Designing a nanobody against a Bacteroidota uracil-DNA glycosylase

This site on a Bacteroidota uracil-DNA glycosylase posed a problem of mixed chemistry. Aromatic and aliphatic side chains lay among asparagines, serines and lysines, so a binder had to cover greasy patches without stranding their polar neighbours. All structures and outcomes here came from computation, and none was measured experimentally.

Target sequence, possibly a single domain: METQSSCPKLEKCPIYLKNVFFNPNAGETYRKVYCTAGKEKYTSCKRYLVSEKVGKPVPESIMPNCSLTVDEIIAKYNL

Starting nanobody: QVQLQESGGGLVQPGGSLRLSCAASGRTFDTLLDSWFRQAPGKEREFVAVALHHSPDTFYADSVQGRFTVSRDDAKNTVYLQMNSLKPEDTAVYYCAIEVLGPYGGLYEYWGQGTQVTVSA

A model of the two together, with the target as the first chain:
Amino acid sequence: METQSSCPKLEKCPIYLKNVFFNPNAGETYRKVYCTAGKEKYTSCKRYLVSEKVGKPVPESIMPNCSLTVDEIIAKYNL
Amino acid sequence: QVQLQESGGGLVQPGGSLRLSCAASGRTFDTLLDSWFRQAPGKEREFVAVALHHSPDTFYADSVQGRFTVSRDDAKNTVYLQMNSLKPEDTAVYYCAIEVLGPYGGLYEYWGQGTQVTVSA
């Protein structure tokens, strides 16, 4: 698999596509630090990891650096 | 409710250094981002730096990369901005902001009052 600088899920990810934040710089920060920062970075994103495990869209309220584990997120949001 | 207070601003000569502090008080939730912004007279507020919680990552505006360092002391609920090699164009009111995850998943944003930094000969 090629090294990819961008998350393969970004075309449907609200963090990437939308400004879901009061401050638009929060969204840009997440895009630059996770979404387009290479495989090492986007595979550490909680949205990516949860999506990989459950195989369906992750709620907008879940942030890339959320303090919960993947299993805790799945349980909390009934995913 | 969370309140933020910046301090450490002042007058400094070009090439000098200042360290800004942003102290948080009140009840806190899961803080996800600690950010610094600045606004010069007659200009729009611009992003300066951000530190992520639960990650070692930081990110800087191009204009300050290599000169400014953001850090935090979690025991004191304080975020710092170390500003080195200051230039006149760094003159601005500096604001800290935090993005906090609420108990039901929403993001909340809190801003400080600002501290003036003036860089002049």

Numbering runs sequentially along each chain rather than by an antibody scheme. Mutations belong to the binder, and each variant was built on and compared with the incumbent, the best design up to that point.

The first variant, L101Q/G105K, changed two CDR3 residues that grazed target S61. With these mutations, the binder was predicted to bind more tightly, and it became the incumbent. Q101 also brushed target I62, M63 and C66, while K105 stayed marginal. Glutamine may have suited this partly polar edge, though such faint contacts explained little.

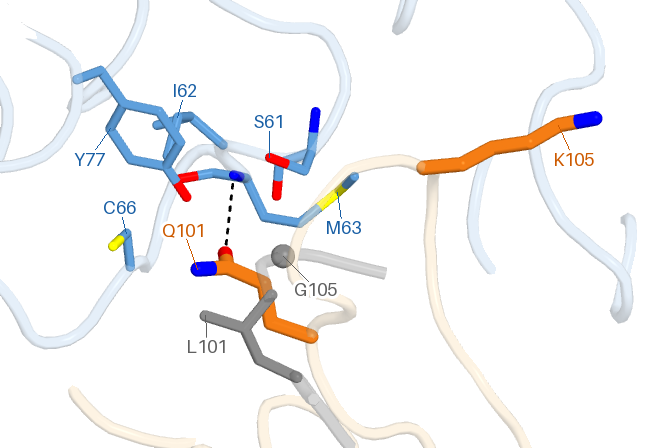
L101Q/G105K near target S61, I62 and M63, with old side chains gray, new ones orange and target residues blue. Only one of the repeated predictions is pictured each time, with dashes for its possible hydrogen bonds; the description keeps to bonds found in a majority of the models.

Next came L33W/H53L/H54Y/S55D. L33 in CDR1 had rested on target A26 and Y30, while in CDR2 the H53 backbone bonded to target N65, H54 lay against S67 and S55 skimmed Y34. Predicted binding suffered badly. No reliable pose emerged, so crowding by tryptophan was only one possible cause.

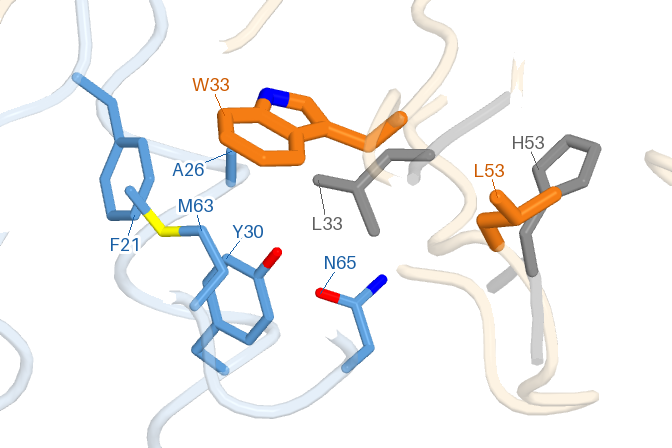
L33W/H53L with target A26, Y30 and N65.

L32I/Y104H altered a CDR1 leucine that touched target M63 and N65, with a backbone hydrogen bond to N65, and a CDR3 tyrosine that grazed S61. The model estimated that this diminished binding. I32 kept the bond and packed against target F21 and M63, H104 had no stable partner, and binder L33 lost target Y30. Isoleucine's branching may have disturbed its neighbour in this setting.

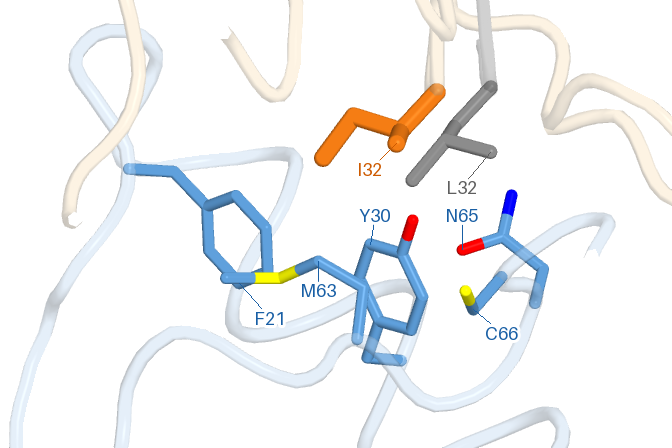
L32I with target F21, M63 and N65.

D57G removed a CDR2 side chain that lay against target V33 and formed a salt bridge with K41. The predicted outlook for binding was negative. Glycine only brushed V33, and the pose shifted. Binder S55 gained a hydrogen bond to target Y34, which apparently could not replace the charge pair and packing.

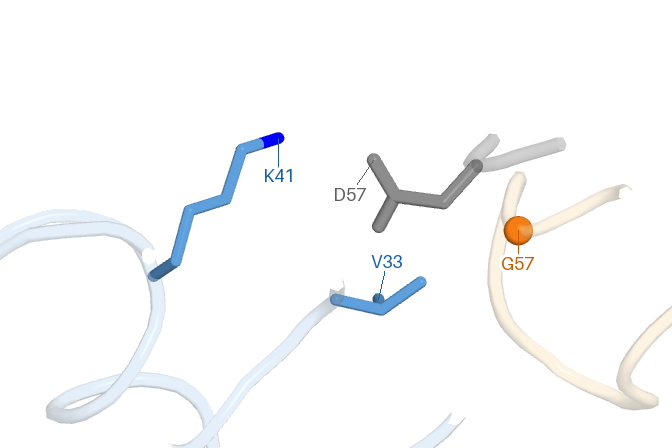
D57G with target V33 and K41.

S55T/E99D changed the serine skimming target Y34 and a CDR3 glutamate hydrogen-bonded to target N23. This variant outperformed the incumbent in predicted binding and replaced it. T55 also brushed target N65, and D99 kept the N23 bond. A shorter acid may have held that bond with less flexibility, but neither mutation was tested alone.

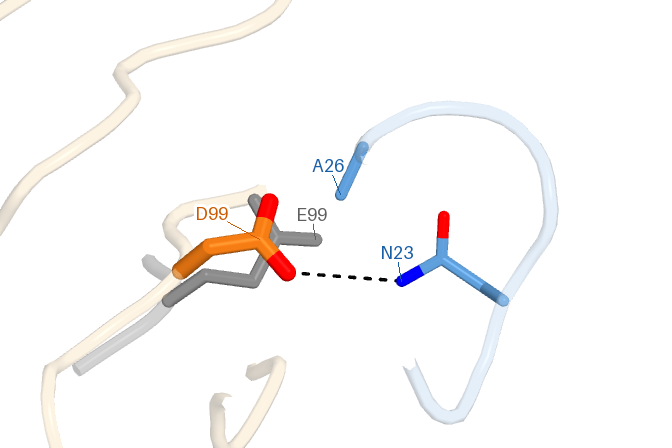
E99D with target N23 and A26.

With L33F/D99L, which replaced the leucine on target A26 and Y30 and the aspartate bonded to N23, the binder was expected to bind less tightly. F33 added target T29 to its contacts, and L99 settled against F21. Leucine cannot hydrogen-bond through its side chain, and the added packing probably failed to repay that loss.

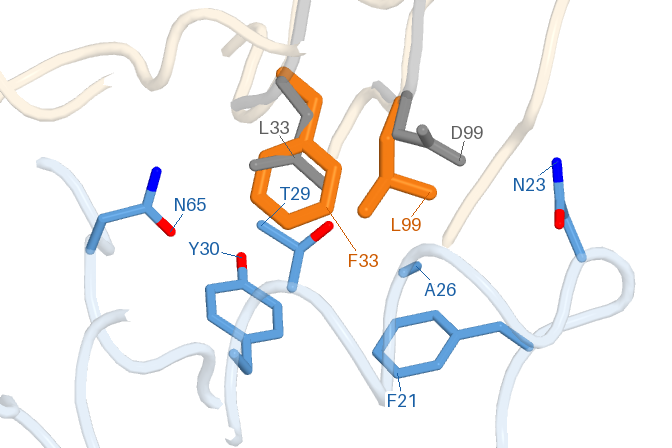
L33F/D99L with target F21, N23, T29 and Y30.

D99T/L107G again changed the partner of target N23, along with a CDR3 leucine resting on target M63. It hurt predicted binding. T99 made no lasting contact, and G107 merely grazed target F22. Threonine was probably too short to reach N23, and glycine offered nothing to cover the methionine.

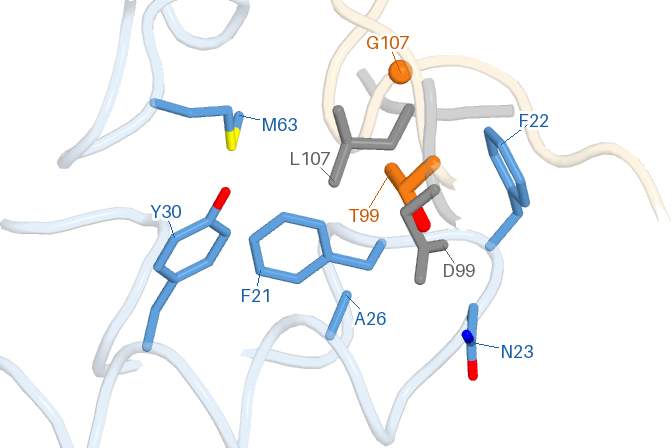
D99T/L107G with target F22, N23 and M63.

F29Y/G102D/P103Y/E109L changed F29 in CDR1 and G102 and P103 in CDR3, none in steady contact, plus E109, which packed against and hydrogen-bonded to target N23. The model estimated that the set boosted binding, and all four were carried forward. Y103 lay against target I62, L68 and K76, with backbone hydrogen bonds to S61 and Y77. L109 covered target F22 and N23, D102 brushed S61, and Y29 stayed clear. Framework F37 also gained target N23 and P24. The newly covered nonpolar surface was a plausible cause, though no mutation was isolated.

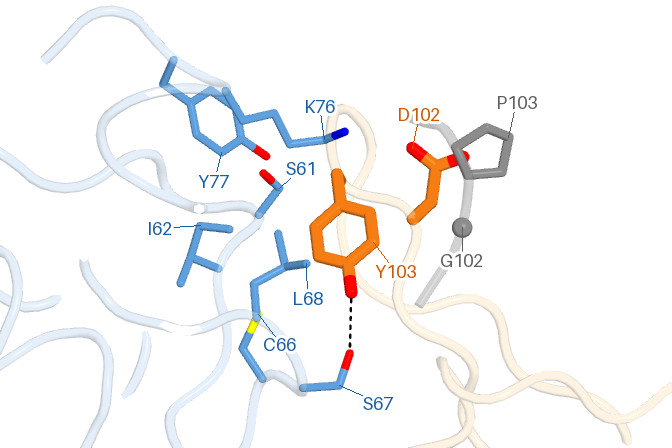
G102D/P103Y with target S61, I62, L68 and K76, the old binder laid onto the new pose.

D99P/Y103P replaced the aspartate bonded to target N23 and the tyrosine on I62, L68 and K76. The predicted outlook was strongly negative. P99 touched target F22 instead, P103 lost steady contact, and binder Q101 lost a hydrogen bond to the target S61 backbone. Proline is rigid and lacks a backbone NH, so the pair likely distorted CDR3 as well as removing contacts.

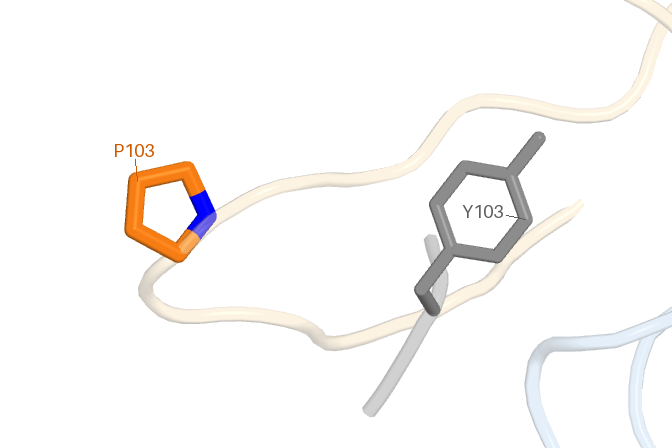
Y103P, with the old binder laid onto the new pose and no target residue close enough to draw.

S35I/F59Y/D99N/L107I was chemically milder in most places. S35 in CDR1 had grazed target N23, F59 in CDR2 had covered E28, T29 and K32, D99 had bonded to N23, and L107 had covered F21 and M63. The variant fell behind the incumbent in predicted binding. I35 still grazed N23, N99 kept its bond and I107 its partners, but Y59 retained only K32. The added hydroxyl may have displaced the ring, although contacts elsewhere also thinned.

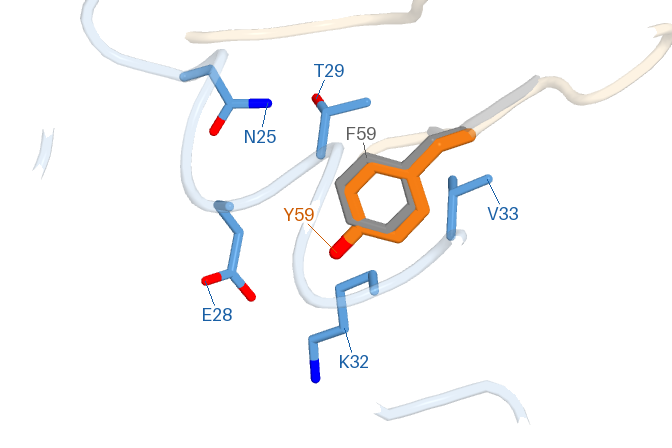
F59Y with target E28, T29 and K32.

With G106E, at a CDR3 glycine that skimmed target S61 and M63, the binder was predicted to bind about as tightly, and the incumbent stayed. E106 found no steady partner, suggesting that it faced solvent, where a charge costs little.

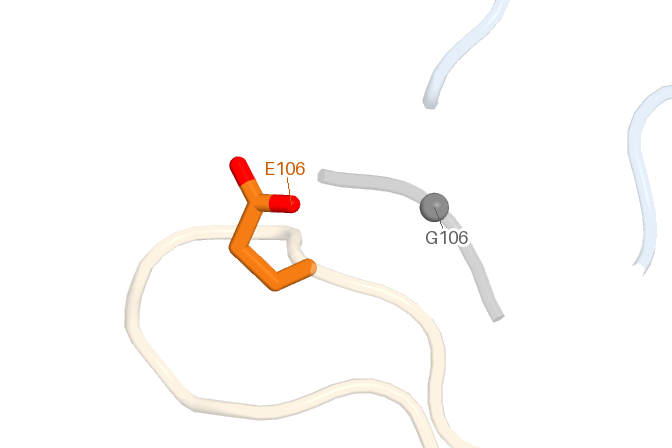
G106E, with the old binder laid onto the new pose and no target residue near enough to show.

L32I/L109F changed the leucines lying on target M63 and N65 and on target F22 and N23. It left predicted binding essentially unchanged and was not adopted. I32 kept the N65 backbone bond and traded M63 for C66. F109 added target P24, while binder F37 lost N23. Gains and losses may have cancelled, and isoleucine at 32 was evidently not always costly.

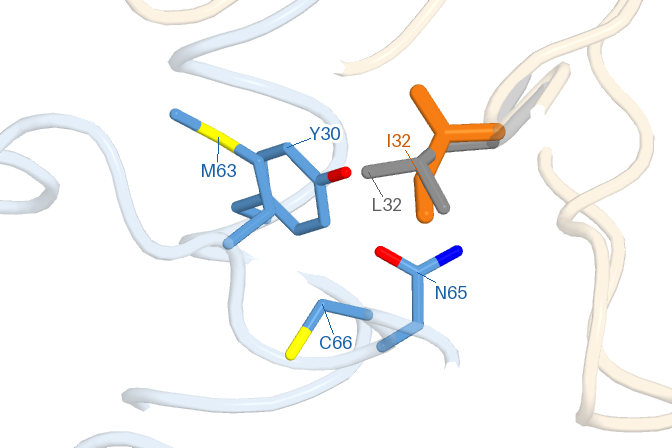
L32I with target M63, N65 and C66.

Y29P/L32D altered a CDR1 tyrosine without steady contact and the leucine on target M63 and N65. The model estimated that it sharply diminished binding. D32 kept the leucine's contacts and P29 made none, but binder D99 lost target N23. Burying a charge against methionine could have been costly, as could bending CDR1 with proline.

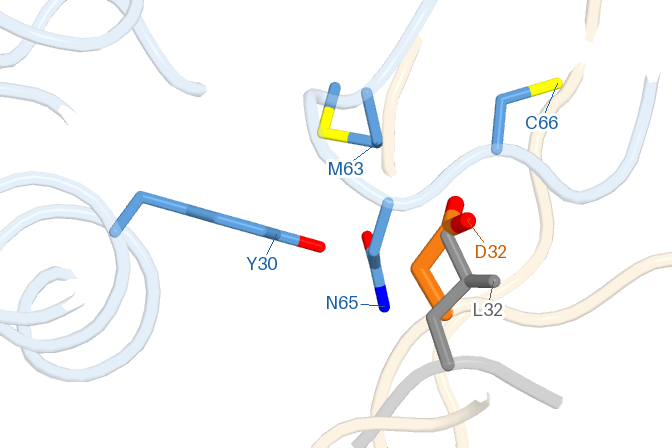
L32D with target M63 and N65.

Y103F/Y104N changed the ring on target I62, L68 and K76 and its neighbour, which grazed S61. The predicted outlook was neutral, so the incumbent remained. F103 preserved the packing and both backbone bonds, and N104 still grazed S61. The hydroxyl at 103 therefore seemed dispensable.

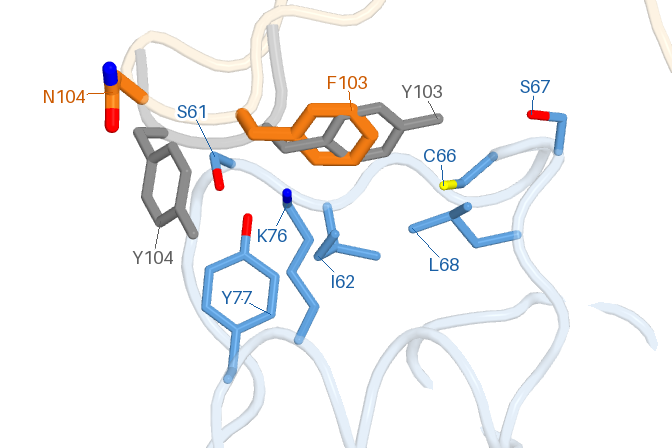
Y103F/Y104N with target S61, I62, L68 and K76.

S35F/V50D/Y103D/Y104E replaced the same two tyrosines, the serine near target N23 and a CDR2 valine resting on target T29. This variant underperformed the incumbent in predicted binding. F35 reached target N23, N25 and A26, D50 hydrogen-bonded to T29, and E104 had no stable contact. D103 formed a salt bridge with target K76 but gave up I62 and L68, while binder F37 lost target N23 and P24. The new polar bonds probably did not cover the cost of lost packing and of stripping water from acids.

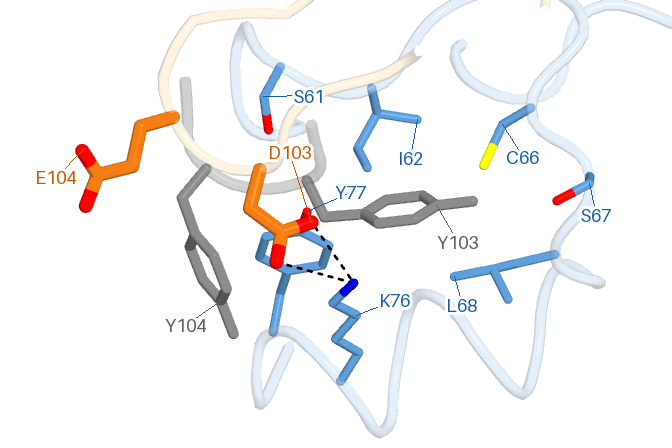
Y103D/Y104E with target I62, L68 and K76.

With K105G, which returned a lysine grazing target S61 to the original glycine, the binder was predicted to bind more tightly, and it became the incumbent. G105 still only brushed S61. Elsewhere, binder D30 gained packing and a backbone-directed hydrogen bond at target S67, and binder H54 reached target C66, although Y103 lost its bond to S61. Glycine may have let the loops settle, which hinted that L101Q had been the useful half of the first variant.

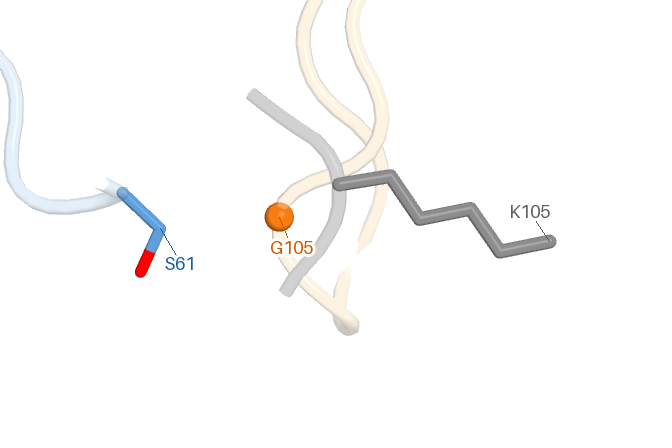
K105G beside target S61.

L33N/L109Y put polar groups in place of the leucines on target A26 and Y30 and on target F22 and N23. It severely hurt predicted binding. N33 hydrogen-bonded to Y30 but lost the leucine's packing, while Y109 kept its partners. Since an aromatic at 109 had been tolerated, N33 was the likelier cause, though the new hydroxyl could have contributed.

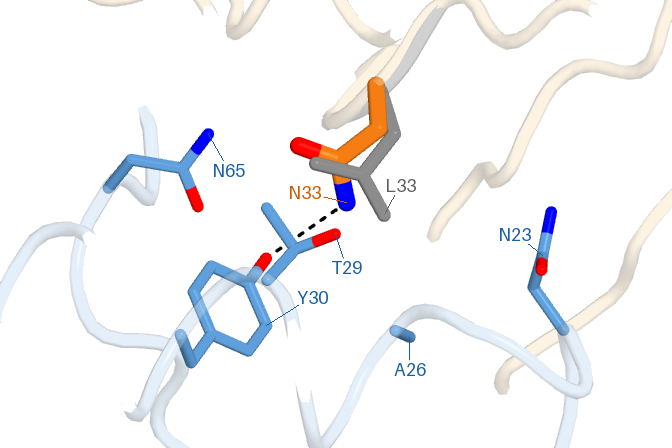
L33N with target A26 and Y30.

The best design overall came from the K105G variant. It carried F29Y/S55T/E99D/L101Q/G102D/P103Y/E109L relative to the start and was predicted to bind far better, with a confidently modelled interface.

Final sequence: QVQLQESGGGLVQPGGSLRLSCAASGRTYDTLLDSWFRQAPGKEREFVAVALHHTPDTFYADSVQGRFTVSRDDAKNTVYLQMNSLKPEDTAVYYCAIDVQDYYGGLYLYWGQGTQVTVSA

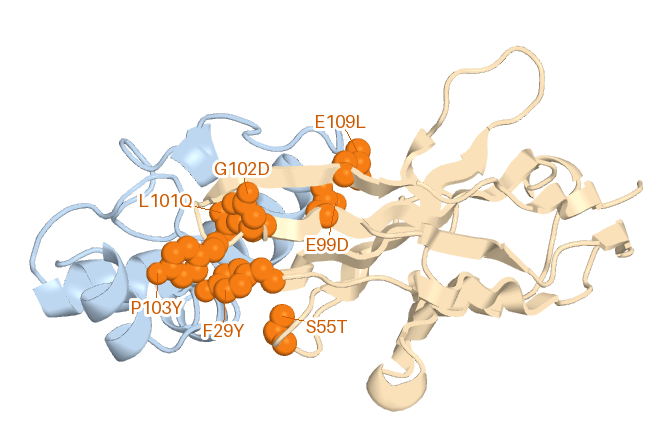
The final complex, with the target pale blue, the binder pale orange and side chains that differ from the start as orange spheres.

The predictions favored nonpolar cover across much of this site: binder L32 on target M63 and N65, L33 on A26 and Y30, L107 on V20, F21 and M63, and leucine or phenylalanine at 109 on F22 and N23. They also favored binder V50 and F59 around target T29, and an aromatic ring at 103 near target K76. Framework F37 and F47 covered target N25 but were never varied.

The favored polar contacts were binder D57 with target K41, D99 with N23, D30 with S67, Q101 with S61, and the backbones of 32 and 53 with N65. Glycine was preferred to lysine at 105, while 104 and 106 tolerated some polar replacements. The predictions argued against removing D57 and, less cleanly because those mutations came in groups, against prolines at 29, 99 or 103, larger rings at 33, and trading hydrophobic packing for polar groups at 32, 33, 50 or 103.